LubX is an E3 ubiquitin-protein ligase from Legionella pneumophila, and its U-box domain is the target here. The site is mostly loop, with exposed hydrophobic side chains bordered by charged ones.

Target sequence: TTPTMLTCPIDSGFLKDPVITPEGFVYNKSSILKWLETKKEDPQSRKPLTAKDLQPFPELLIIVNRFVETQTNY

Starting antibody Fv: VH: QITLKESGPTLVKPTQTLTLTCTFSGFSLSASHVADSWIRQPPGKALEWLALIYVNGTVRNNPSLKSRLTVTKDTSKNQVVLTMTNMDPVDTATYYCARNHDFYYFDYWGQGTLVTVSS VL: DIQMTQSPSSLSTSVGDRVTITCRASQGIKNYLAWYQQKPGKAPKLLIYEASNLQSGVASRFSGSGSGTDFTFTISSLQPEDVATYFCQQDHNKPFTFGQGTKLEIK

Every structure and outcome here is computed, and none is measured. Binder residues carry HC (heavy chain) or LC (light chain) and are numbered sequentially along each chain; unprefixed residues belong to the target.

## Trial 1

In CDR-H1, HC S32 grazes I10 and D11, and HC H33 rests on I10; in CDR-L3, LC D91 salt-bridges R46. Is it true that HC S32E + HC H33F + LC D91E strengthens predicted binding?

It is, and this becomes the parent sequence. HC E32 salt-bridges K34, while HC F33 keeps a backbone hydrogen bond to I10 and reaches K34 and W35. LC E91 holds R46, and LC E50 gains a salt bridge to K39. Broader hydrophobic packing may help, though no substitution is isolated.

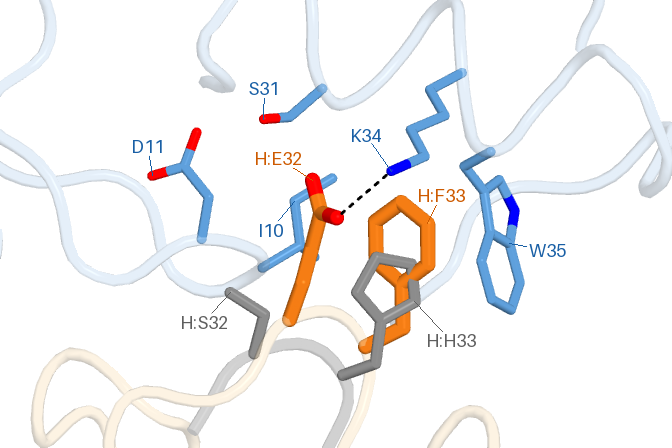
HC H33F + HC S32E near I10, K34 and W35, with old side chains gray, new ones orange and target residues blue. Dashes in these pictures mark polar contacts in a single prediction; some don't hold up in repeat predictions, and the text doesn't count them.

## Trial 2

HC V55 in CDR-H2 touches I10, D11 and S12. In CDR-H3, HC D102 meets W35 and K39, and HC F103 lies against I10, W35 and P43. Does HC V55H + HC D102M + HC F103L increase predicted binding, decrease it or leave it unchanged?

It decreases. HC H55 only brushes P9 and S12, HC M102 loses the K39 salt bridge, and HC L103 loses I10. Any of these losses could contribute.

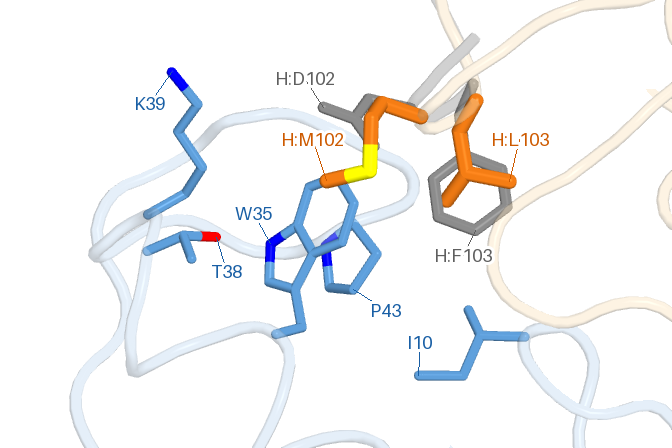
HC F103L + HC D102M near I10, W35, K39 and P43.

## Trial 3

HC Y54 in CDR-H2 covers P9 and Q44, LC Y32 in CDR-L1 contacts E41 and R46, and LC E91 pairs with R46. Is HC Y54V + LC Y32S + LC E91R predicted to bind better, worse or equivalently?

Far worse, with no reliable placement on the target. Two lost aromatic rings and a positive charge facing R46 are plausible causes.

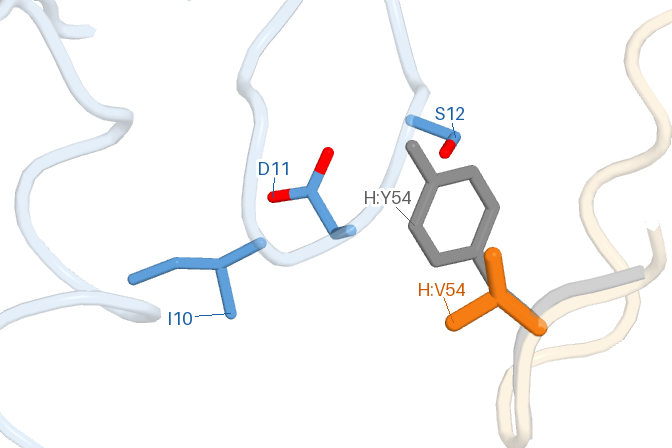
HC Y54V with I10, D11 and S12, the old binder overlaid on the new pose.

## Trial 4

HC V55 sits against D11, LC Y32 hydrogen-bonds to E41, and LC E50 in CDR-L2 salt-bridges K39 and R46. Does HC V55E + LC Y32D + LC E50Y strengthen modelled binding?

No, it becomes much weaker. LC D32 pairs with R46, but LC Y50 merely leans on K39, HC E55 makes little contact, and HC F33 loses its backbone bond. The lost salt bridges and new acids near D11 and E41 may be responsible.

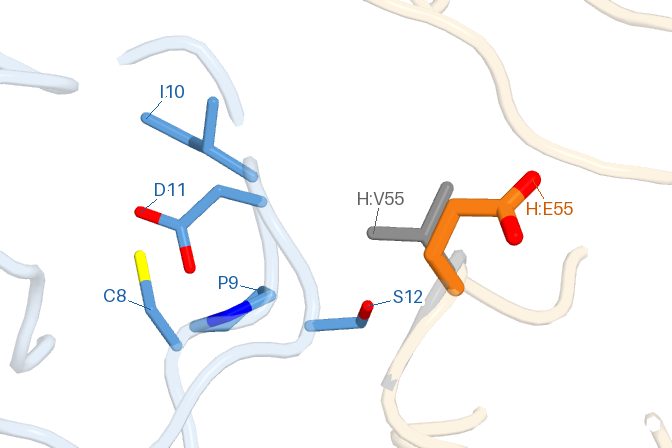
HC V55E near P9, D11 and S12.

## Trial 5

HC V55 contacts the loop from I10 to S12. Would you class predicted binding after HC V55M as increased, decreased or unchanged?

Essentially unchanged. Methionine only skims P9 and S12, and HC R60 loses its hydrogen bond to Q44. Valine's packing appears dispensable.

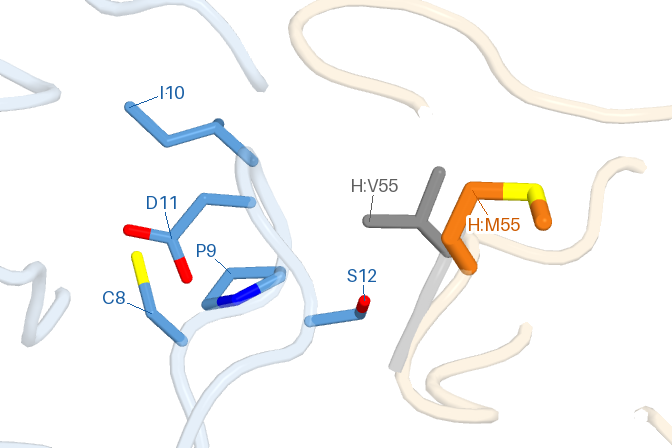
HC V55M beside the loop from C8 to S12.

## Trial 6

HC S30 in CDR-H1 grazes D11 and S12, HC V55 lies along that loop, and LC E91 holds R46. Does HC S30T + HC V55A + LC E91D give a better, worse or equivalent predicted binder?

A better one, which becomes the parent sequence. HC T30 and HC A55 both touch S12, LC D91 retains R46, and HC Y104 gains a hydrogen bond to E41. Alanine may fit the loop more easily, but the credit cannot be divided.

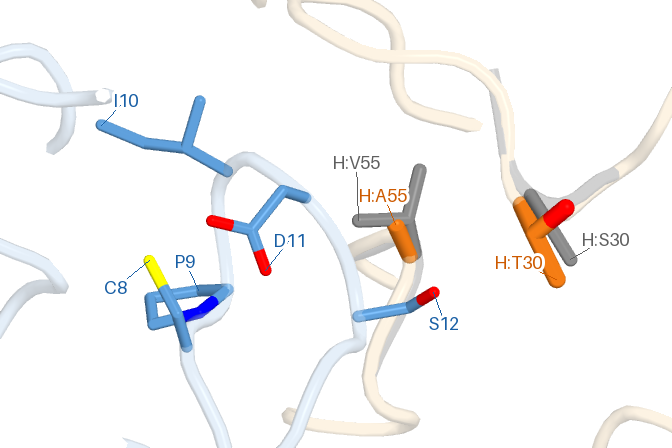
HC V55A + HC S30T near D11 and S12.

## Trial 7

HC E32 salt-bridges K34 and hydrogen-bonds to S31, while lying close to acidic D11. Is it true that HC E32S improves predicted binding?

No, it is essentially unchanged. Serine keeps only the D11 contact. Relief from charge repulsion may offset the lost bonds, or those bonds may simply be worth little.

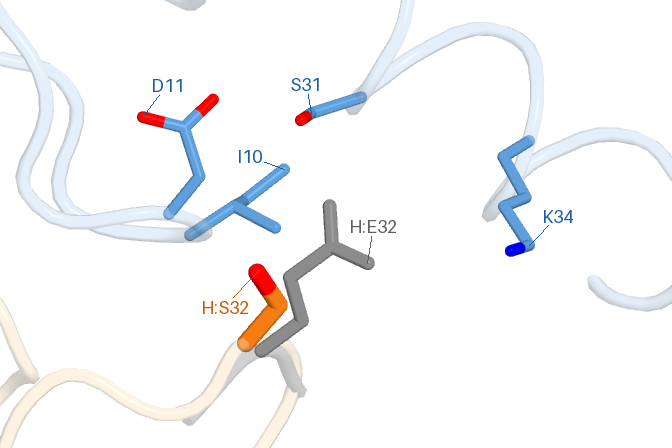
HC E32S near D11, S31 and K34.

## Trial 8

HC F103 nestles among I10, W35 and P43. Does computed binding rise, fall or hold steady with HC F103W?

It holds about steady. Tryptophan keeps I10 and P43 and trades W35 for P9, Y27 and Q44. This patch seems to accommodate a larger ring without rewarding it.

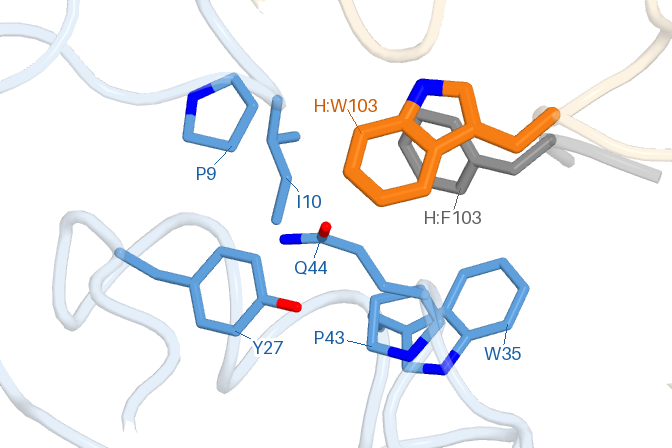
HC F103W among P9, I10, Y27, W35, P43 and Q44.

## Trial 9

LC Y32 hydrogen-bonds to E41 and lies against R46. Is LC Y32W expected to bind better, worse or equally well?

Slightly better, and it joins the parent sequence. Tryptophan packs against both residues. Its broader face may outweigh the loss of that hydrogen bond and of those from HC Y104 to the D42 and P43 backbone.

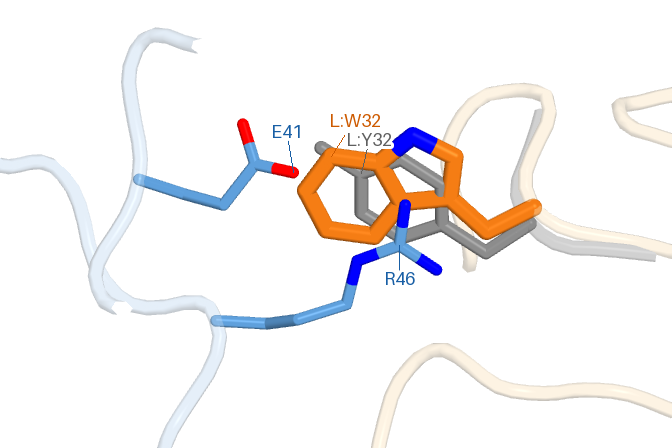
LC Y32W beside E41 and R46.

## Trial 10

HC T30 now only brushes D11 and S12, HC E32 pairs with K34, and LC W32 covers E41 and R46. Does HC T30S + HC E32S + LC W32Y strengthen predicted binding?

No, it stays about the same. The K34 salt bridge goes, while HC S30 hydrogen-bonds to S12 and LC Y32 to E41, perhaps in compensation. This variant differs from the start only by HC H33F + HC V55A, suggesting that this pair carries much of the gain.

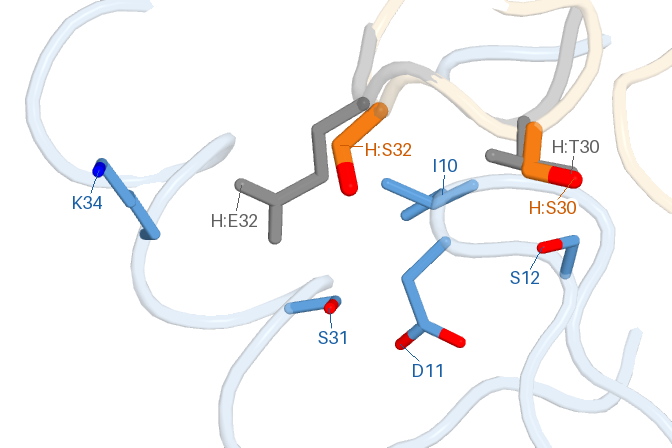
HC E32S + HC T30S near D11, S12 and K34.

## Trial 11

HC A55 touches S12, HC D102 salt-bridges K39, and HC F103 contacts I10, W35 and P43. Is modelled binding increased, decreased or unchanged by HC A55W + HC D102L + HC F103V?

Greatly decreased, and the pose is too uncertain to read contacts from. Crowding beside S12, a lost charge and reduced hydrophobic coverage could all contribute.

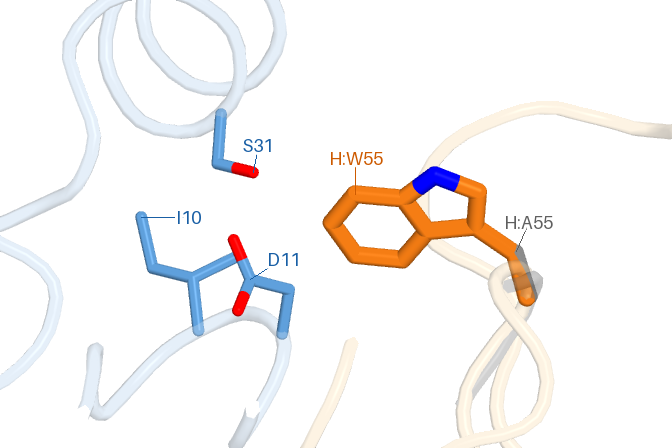
HC A55W with I10, D11 and S31, the old binder overlaid on the new pose.

## Trial 12

HC Y54 rests on P9 and Q44, and nearby HC N56 hydrogen-bonds to T4 and T7. HC Y104 in CDR-H3 contacts W35, E41 and R46. Is HC Y54H + HC N56L + HC Y104E a better, worse or equivalent predicted binder?

A much worse one, with no dependable pose. Leucine cannot make asparagine's side-chain hydrogen bonds, and glutamate puts an acid near E41 in place of a ring, so several anchors probably fail together.

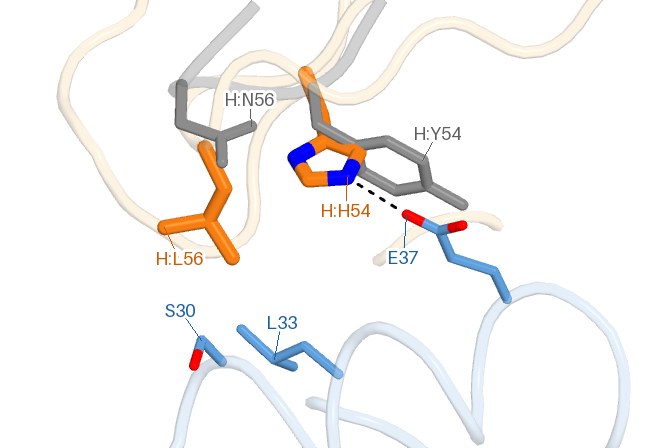
HC N56L + HC Y54H with S30, L33 and E37, the old binder overlaid on the new pose.

## Trial 13

HC A31 in CDR-H1 scarcely reaches I10, HC A55 touches S12, and LC W32 covers E41 and R46. Is it true that HC A31E + HC A55G + LC W32Y tightens predicted binding?

No, there is little change. HC E31 and HC G55 make only glancing contact, and LC Y32 hydrogen-bonds to E41. HC N56 loses bonds to the T4 and T7 backbone but gains one to S12, possibly an even exchange.

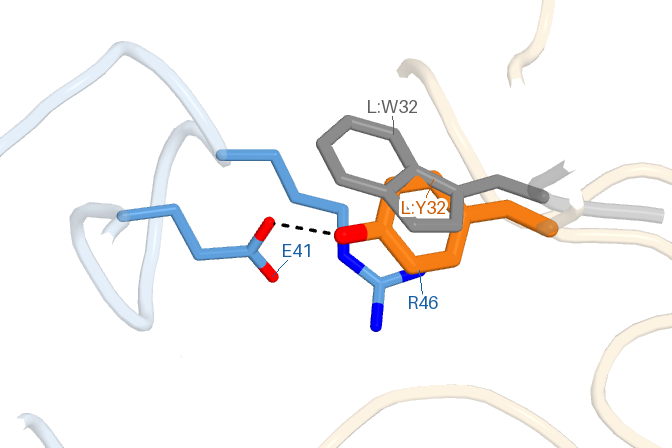
LC W32Y beside E41 and R46.

## Trial 14

LC W32 lays its ring against E41 and R46. Does LC W32S raise, lower or preserve predicted binding?

It lowers it slightly. Serine hydrogen-bonds to R46, but the ring packing disappears, as does the salt bridge from LC E50 to K39. A broad side chain seems modestly useful here.

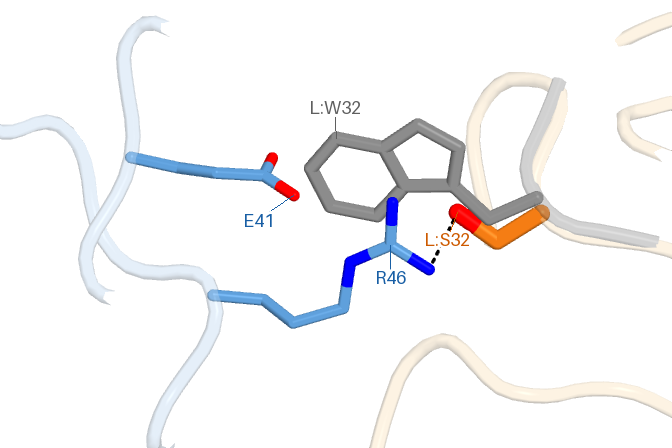
LC W32S beside E41 and R46.

## Trial 15

HC E32 touches I10 and D11 and bonds to S31 and K34. Is HC E32M modelled as a better, worse or equivalent binder?

Equivalent. Methionine rests against D11 and S31, and HC F33 loses its backbone bond to I10. Again, the K34 salt bridge appears optional.

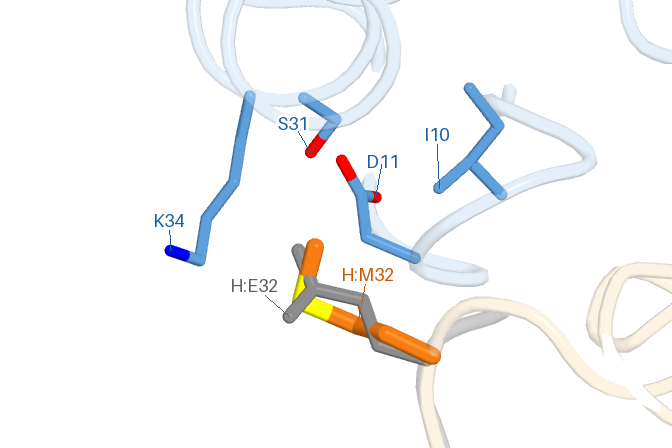
HC E32M near I10, D11, S31 and K34.

## Trial 16

HC E32 pairs with K34, HC T58 in CDR-H2 grazes T4, and LC W32 contacts E41 and R46. Does HC E32S + HC T58S + LC W32Y strengthen computed binding?

No, it weakens slightly. HC S32 keeps only D11, HC S58 settles against T4, and LC Y32 bonds to E41, while HC Y104 loses W35 and E41. The same losses are tolerated in trial 10, so the contacts do not clearly explain the dip.

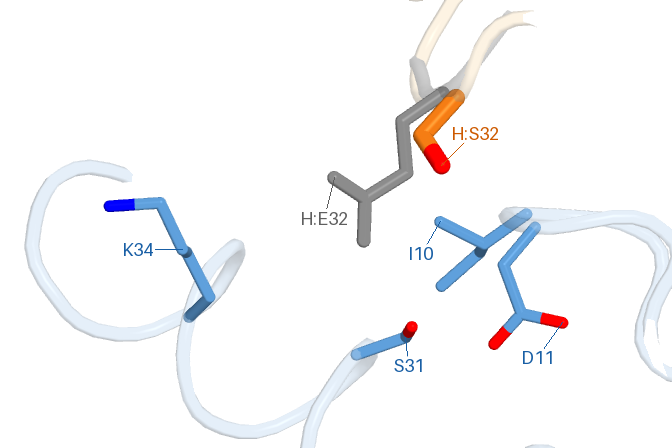
HC E32S near D11, S31 and K34.

## What the target wants

The best design comes from trial 9 and is predicted to bind far better than the start, with a confidently modelled interface. It carries HC S30T + HC S32E + HC H33F + HC V55A + LC Y32W.

Final sequence: VH: QITLKESGPTLVKPTQTLTLTCTFSGFSLTAEFVADSWIRQPPGKALEWLALIYANGTVRNNPSLKSRLTVTKDTSKNQVVLTMTNMDPVDTATYYCARNHDFYYFDYWGQGTLVTVSS VL: DIQMTQSPSSLSTSVGDRVTITCRASQGIKNWLAWYQQKPGKAPKLLIYEASNLQSGVASRFSGSGSGTDFTFTISSLQPEDVATYFCQQDHNKPFTFGQGTKLEIK

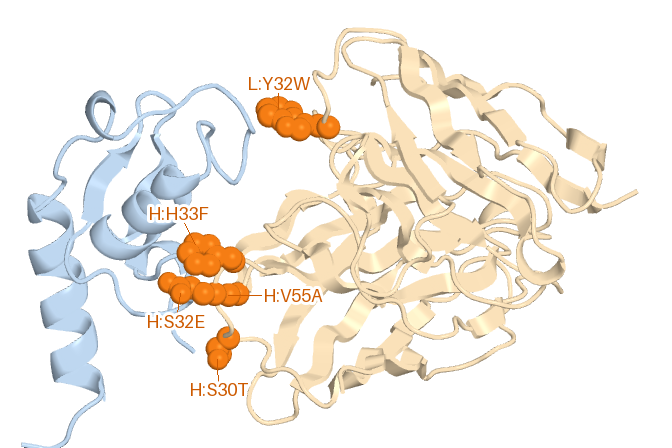
The final complex, with the target pale blue, the binder pale orange and side chains that differ from the start as orange spheres.

The predictions favor aromatic rings at HC F33, HC F103 and HC Y104 over the patch formed by I10, W35 and P43, with tryptophan also accepted at HC 103. Beside them, HC Y54 covers P9 and Q44, and the amide of HC N56 bonds to T4 and T7. The basic rim appears to suit acids: HC D102 and LC E50 at K39, and LC D91 at R46. Most of these preferences are inferred from combined substitutions, whereas the small advantage of tryptophan at LC 32 is seen on its own.

Alanine suffices at HC 55, and HC 32 tolerates glutamate, serine or methionine. The predictions argue against stripping the central rings, removing the acids that face K39, pointing a positive charge at R46, or adding acids at HC 55 and LC 32, close to D11 and E41.